# Tuning a nanobody against a stress-response barrel protein

The starting design is a 120-residue nanobody set against a mostly helical face of a stress-response A/B barrel domain-containing protein from Micrococcales. Every structure and binding outcome here is computed, not measured.

Target: MTLRHVVSWKLNGETREERDEQAARAIAAIEPLRESVPTVRALDVRRNELFDGDNFDVTLIADFDDAEGLAVYAGHSEHLPVVALMKQITAARAASDFTV

Starting nanobody: EVQLVESGGGLVQPGGSLTLSCAASGFTFSIFQMAWYRQAPGKKRELVAGVLDSGITFYMDSVKGRFTISRDNAKNSVYLQMNSLRAEDTAVYYCAAFTLGPDYDYPFYWGQGTLVTVSS

Predicted complex (target, then binder):
Amino acid sequence: MTLRHVVSWKLNGETREERDEQAARAIAAIEPLRESVPTVRALDVRRNELFDGDNFDVTLIADFDDAEGLAVYAGHSEHLPVVALMKQITAARAASDFTV
Amino acid sequence: EVQLVESGGGLVQPGGSLTLSCAASGFTFSIFQMAWYRQAPGKKRELVAGVLDSGITFYMDSVKGRFTISRDNAKNSVYLQMNSLRAEDTAVYYCAAFTLGPDYDYPFYWGQGTLVTVSS
């Protein structure tokens, strides 16, 4: 059984260039969690490529065995600085968690 | 005002037991995930164990089988039973509260910590 964690962020930069810089920072901070958090089974984080301004800017898709694995990820010490960064650079966040 | 107040720390011999308690106030306790972290001198703060709002518990491998986390929503409290303590368990233990839900606000609250020393 796989629990899929999907998160999208709208970044708070006022220009496309600012949001691109913020997205690069977010992706660079999130990608290492694939290796550093033992419960992550898969992790993909991408910059939005279409409908800039309407769509959310960055999307994470991460897979875990179950809710316990997701909770370890959420509370993991390596994840905490990522939460702090995302709080500083986002205007909105949306999340869904479902089994696949 | 959010408060997380830890208690129960102290000096204990290797192989001994302690129960840590965390009393919470200032937020809706029943919808938060609760966790214990620890920080040994010179080390990063690390996750130890947690309990979801659903009651599902999780443990890091280093403590699994020795530590038990529980919560009491009626008392707004979370507990960590620590058995078979070892010298490497020596650390300041912190209570933390956070939510993983679909809420757009990600509050993460910390207590001030309680010291556990495992020594002869």

Numbering is sequential along each chain and follows no antibody scheme. In the binder's CDR2, L52 rests on target A71, while F58 covers target E68, A71 and V72. From CDR3, L100 meets target A74, Y104 and Y106 meet target R93, and F108 lies against target L80.

The framework takes part too. Binder Y37 and R45 hydrogen-bond to target G75 and S77, respectively, K44 forms a salt bridge with target E78, and W110 touches target L80.

All mutations are in the binder. Each variant is built on the best design so far, the parent sequence, and compared with it.

## F32Y

F32, in CDR1, has no steady contact with the target. In the prediction, the F32Y variant looks like neither a better nor a worse binder than the parent sequence. The added hydroxyl finds no partner on the target, and F32 stays.

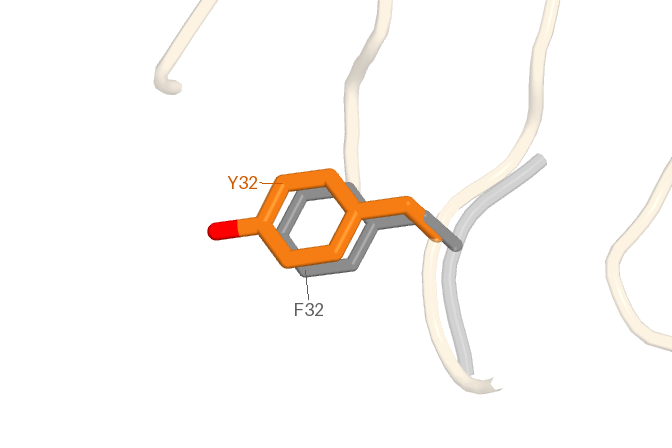
F32Y, with the old side chain gray and the new one orange; target residues, blue in close-ups, are too distant to appear. Throughout, dashed lines are the polar contacts of just the one model drawn; some don't hold up in repeat predictions, and the text doesn't count them.

## L52A, L100V and Y104F

These positions touch target A71, A74 and R93, respectively. After the three mutations, the binder is predicted to hold on more loosely than the parent sequence does. It has no reliable pose and is dropped. Each mutation trims a contacting side chain, so lost packing is plausible, though none can be singled out.

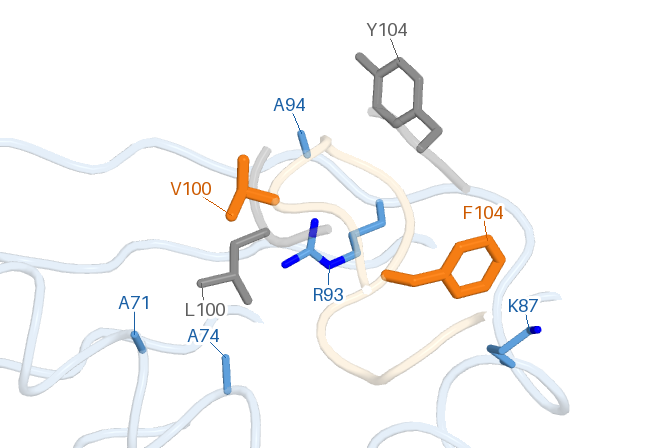
L100V and Y104F with target A71, A74, K87, R93 and A94.

## Y104R

Binder Y104 lies against target R93. Y104R appears inconsequential for predicted binding and is not kept. The arginine rests on target A91 instead, and binder Y106 picks up target H79, which may offset the lost contact.

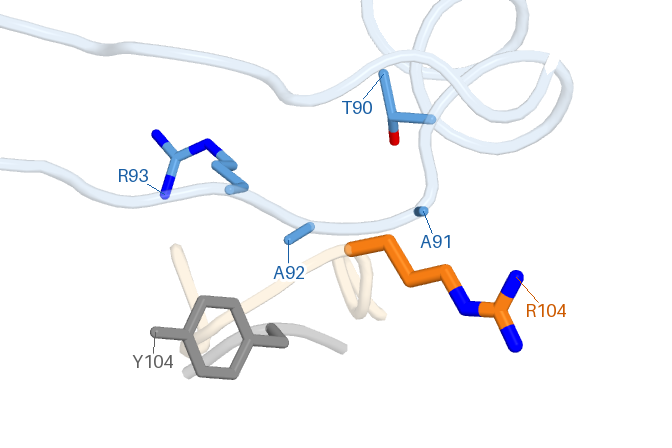
Y104R with target T90 to R93, the old binder laid onto the new pose.

## Q33Y, Y104G and D105R

Of these three residues, only Y104 has a steady partner, target R93. The variant is expected to show weaker binding than the parent sequence, which stays. No dependable pose emerges. Glycine may loosen CDR3, but the added bulk at 33 or the charge reversal at 105 could also be responsible.

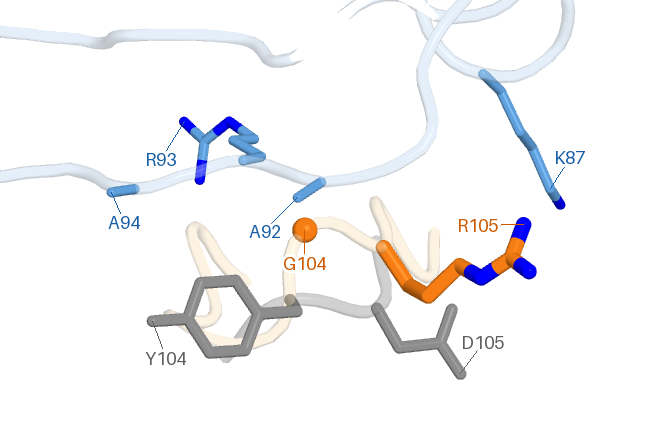
Y104G and D105R with target K87, A92, R93 and A94.

## L52Y, F58R and Y104Q

Binder L52 and F58 together cover target E68, A71 and V72, while Y104 meets target R93. As modelled, this variant looks like a worse binder than the parent sequence and is set aside. Its placement is uncertain. The small, nonpolar alanine and valine may be poor neighbors for a bulkier residue and a charged one, though the three effects cannot be separated.

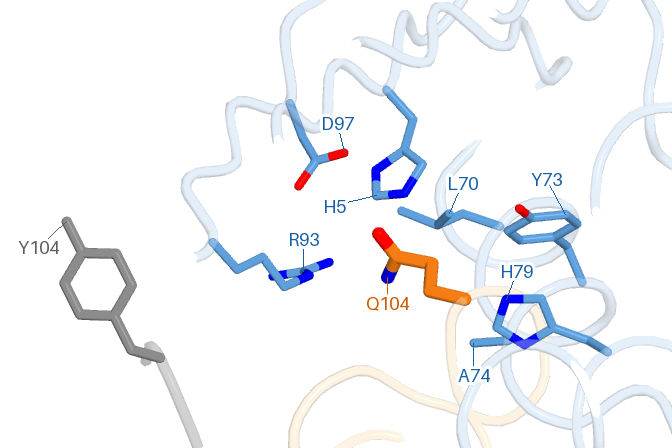
Y104Q with target residues including H5, Y73, H79 and R93, the variant laid onto the earlier design's pose.

## Y59H

Y59, in CDR2, only grazes target E68. After Y59H, the modelled binder holds on about as tightly as the parent sequence does. Histidine makes no lasting contact, but there was probably little to lose. Y59 stays.

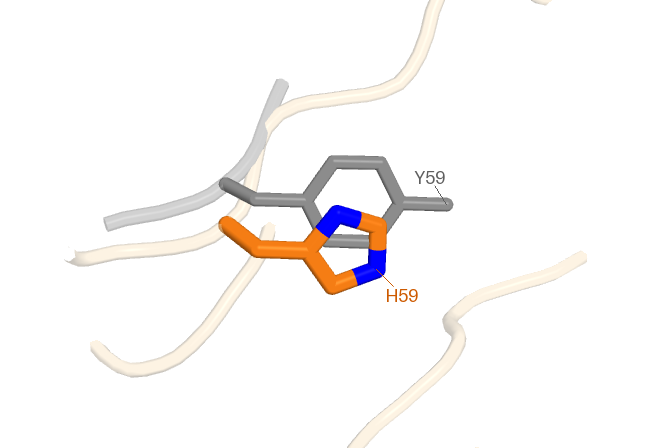
Y59H, with no target residue near enough to draw.

## Y104W

Here the tyrosine against target R93 becomes a larger aromatic. Y104W appears to make no real difference to predicted binding. Tryptophan rests on the same arginine, so its extra surface seems to add little, and the parent sequence stands.

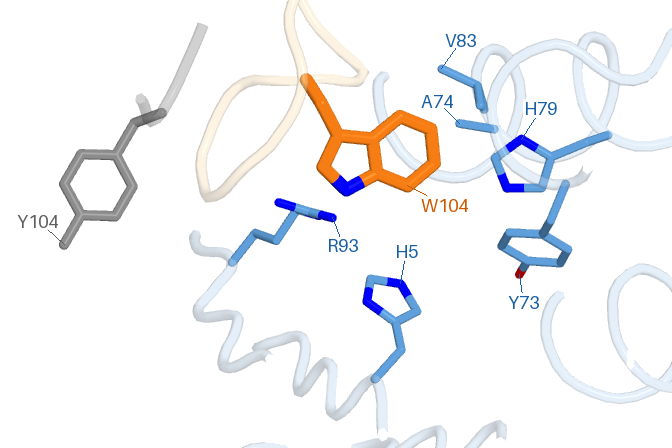
Y104W with target residues including H5, H79, V83 and R93, the old binder laid onto the new pose.

## F58L

Binder F58 spans target E68, A71 and V72. The F58L variant is expected to bind more weakly than the parent sequence and is discarded. It cannot be placed with confidence. Leucine is still hydrophobic, which suggests that this patch needs the ring's breadth or shape. That would also fit the earlier loss involving F58R.

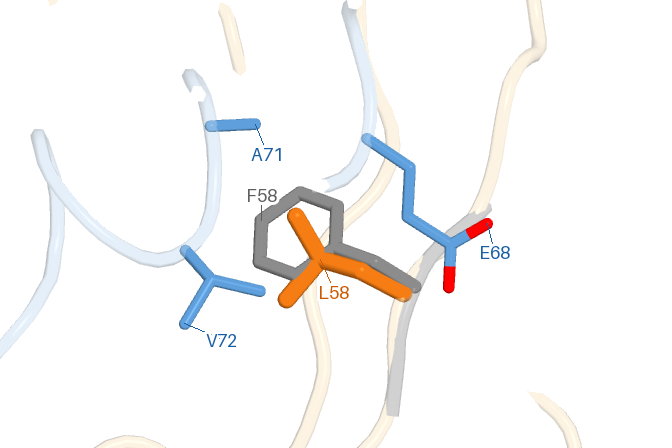
F58L with target E68, A71 and V72, the variant laid onto the earlier design's pose.

## I56S, D103R and P107D

Binder I56 and P107 have no steady partners, and D103 only brushes target R93. In the prediction, this variant looks like a better binder than the parent sequence, and all three mutations carry forward.

S56 now sits against target E68, and D107 just reaches target K87. R103 makes no steady contact, and binder L100 loses target A74. A small polar residue near glutamate and an acid near lysine both make chemical sense, but this variant cannot divide the credit.

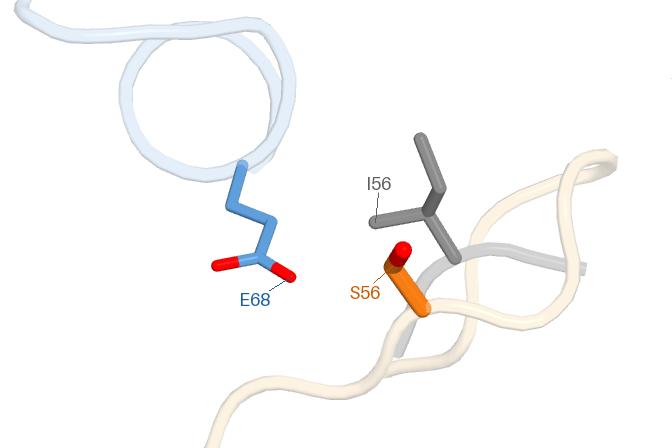
I56S with target E68.

## F98Y

F98, in CDR3, lies over target A74 and G75. After F98Y, the binder is predicted to hold on more tightly than the parent sequence does, and the mutation is kept. Tyrosine preserves both contacts and adds a hydrogen bond to the backbone of target A71. That bond likely explains the gain, as small target side chains can leave the backbone within reach of a hydroxyl.

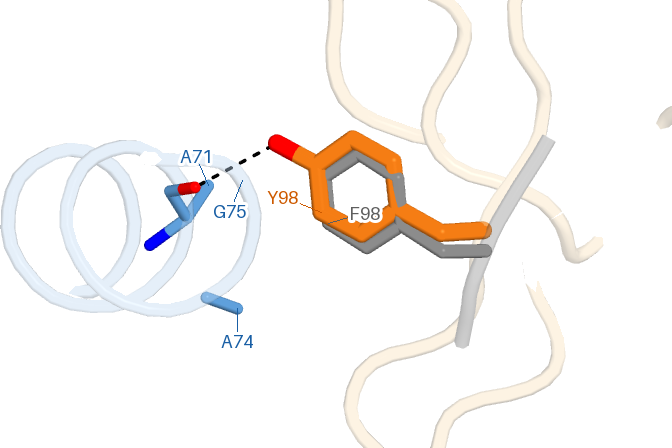
F98Y with target A71, A74 and G75.

## Y106T and D107Y

In the current parent sequence, Y106 hydrogen-bonds to target H5 and R93 and presses against target H79, V83 and R93. D107 forms a salt bridge with target K87. Together, Y106T and D107Y appear inconsequential for computed binding and are not adopted. Yet T106 only skims target V83, and Y107 has no steady partner. The contacts do not explain this tolerance.

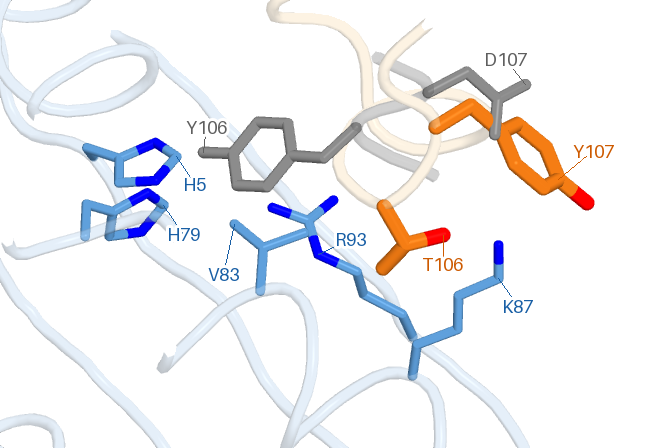
Y106T and D107Y with target H5, H79, V83, K87 and R93.

## S56I, Y98H and D105R

Binder S56 hydrogen-bonds to target E68, Y98 bonds to target A71 while covering A74 and G75, and D105 grazes target K87. The variant is expected to show far weaker binding than the parent sequence and is dropped.

Both hydrogen bonds vanish. I56 and R105 have no steady contacts, and H98 keeps only target A74. Among other shifts, binder D107 loses its salt bridge to target K87. Losing several polar links at once probably accounts for the large drop.

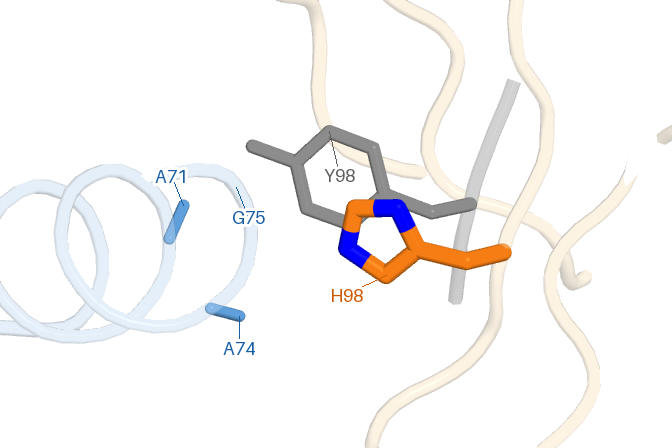
Y98H with target A71, A74 and G75.

## S56I

This reversion alone replaces the serine bonded to target E68. As modelled, the S56I variant looks like a worse binder than the parent sequence, so serine stays. Isoleucine still touches target E68 but has no hydroxyl to offer, and binder F58 replaces L52 against that glutamate. The serine's hydrogen bond therefore seems useful. The larger loss in the preceding variant suggests that Y98H, D105R or both did further harm.

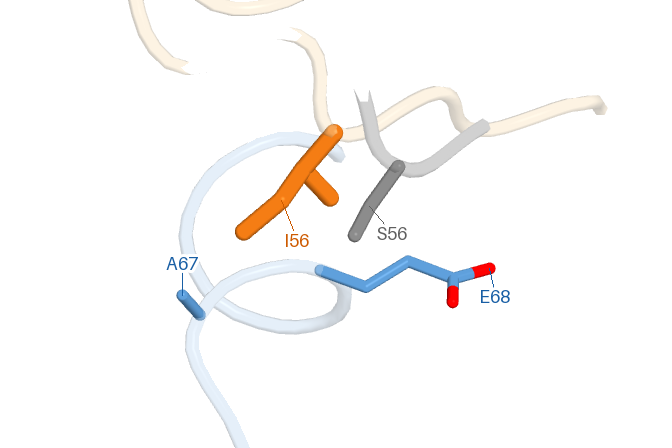
S56I with target A67 and E68.

## Q33T and P102G

Q33, in CDR1, lightly touches target A71, and P102, in CDR3, rests on target A95. After both mutations, the binder is predicted to hold on more tightly than the parent sequence does, and both carry forward. T33 has no steady contact and G102 merely brushes target R93, so their contacts do not explain the gain. Glycine may let the loop settle better, but neither mutation is tested alone.

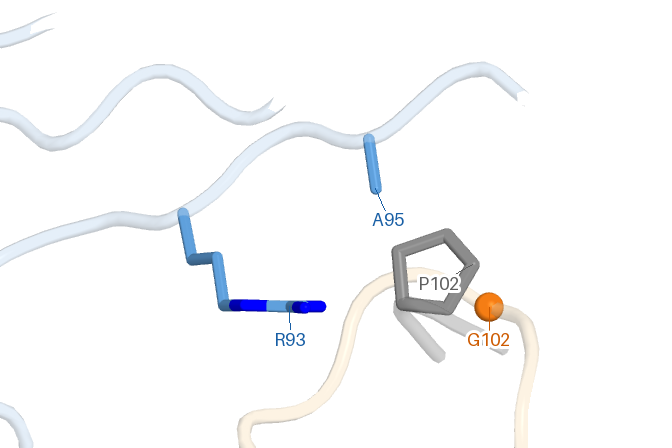
P102G with target R93 and A95.

## F32Y on the updated parent sequence

Binder F32 still lacks a steady partner. F32Y again appears inconsequential for predicted binding and is not kept. Tyrosine likewise makes no lasting contact, consistent with a position outside the interface.

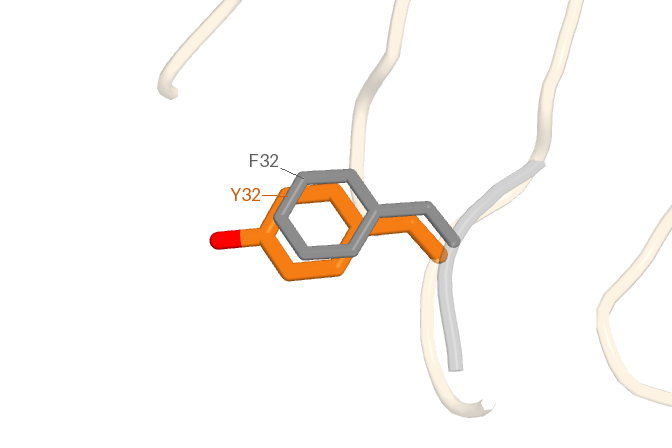
F32Y, with no target residue close enough to show.

## T57H, L100M and G102L

Binder T57 grazes target E68, L100 rests on target A71, and G102 brushes target R93. The variant is expected to show binding on par with the parent sequence, which stays.

H57 remains marginal, while M100 spreads over target L70, A71 and A74. L102 touches target A94 and makes a backbone hydrogen bond to target R93. The extra contacts bring no predicted gain, perhaps because fitting them costs the loop some freedom.

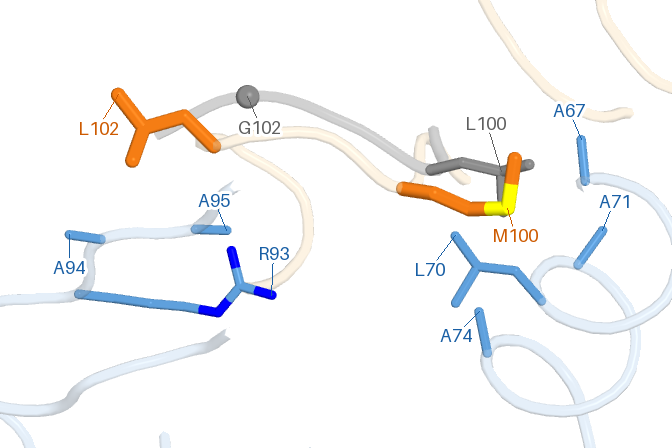
L100M and G102L with target residues including L70, A71, A74, R93 and A94.

## What this target wants from a binder

The best design carries Q33T, I56S, F98Y, P102G, D103R and P107D. It is predicted to bind far better than the starting design, with a confidently modelled interface.

Final sequence: EVQLVESGGGLVQPGGSLTLSCAASGFTFSIFTMAWYRQAPGKKRELVAGVLDSGSTFYMDSVKGRFTISRDNAKNSVYLQMNSLRAEDTAVYYCAAYTLGGRYDYDFYWGQGTLVTVSS

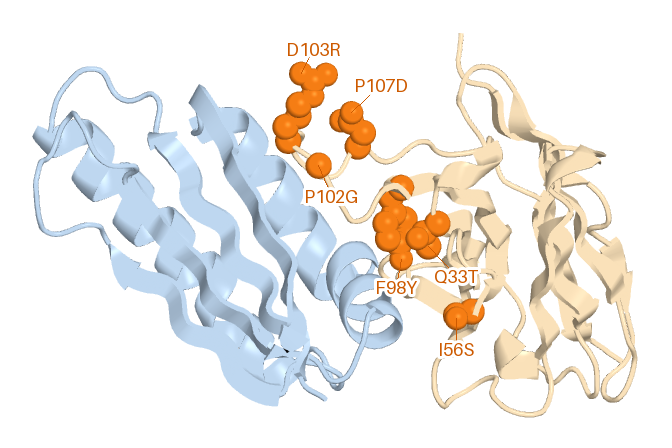
The final complex, with the target pale blue, the binder pale orange and side chains that differ from the start as orange spheres.

The predictions favor a close fit along the target helix from A67 to G75. On the binder, that means serine at 56 to bond with target E68, phenylalanine at 58 over target A71 and V72, and tyrosine at 98 to reach the backbone of target A71. Binder L52 adds packing here, while Y37, R45, F108 and W110 hold the adjoining target stretch from G75 to V83, although those four are never varied.

Binder D105 and D107 pair with target R93 and K87, respectively. Acids suit that basic patch, but the case for needing them is weaker: D105 is never changed alone, and Y106 and D107 can be replaced together at no clear predicted cost. Binder positions 32, 59 and 104 tolerate the single mutations tried.

The predictions disfavor leucine at 58, isoleucine at 56, and trimming positions 52, 100 and 104 together. On this surface, they reward a well-placed hydroxyl more reliably than added bulk.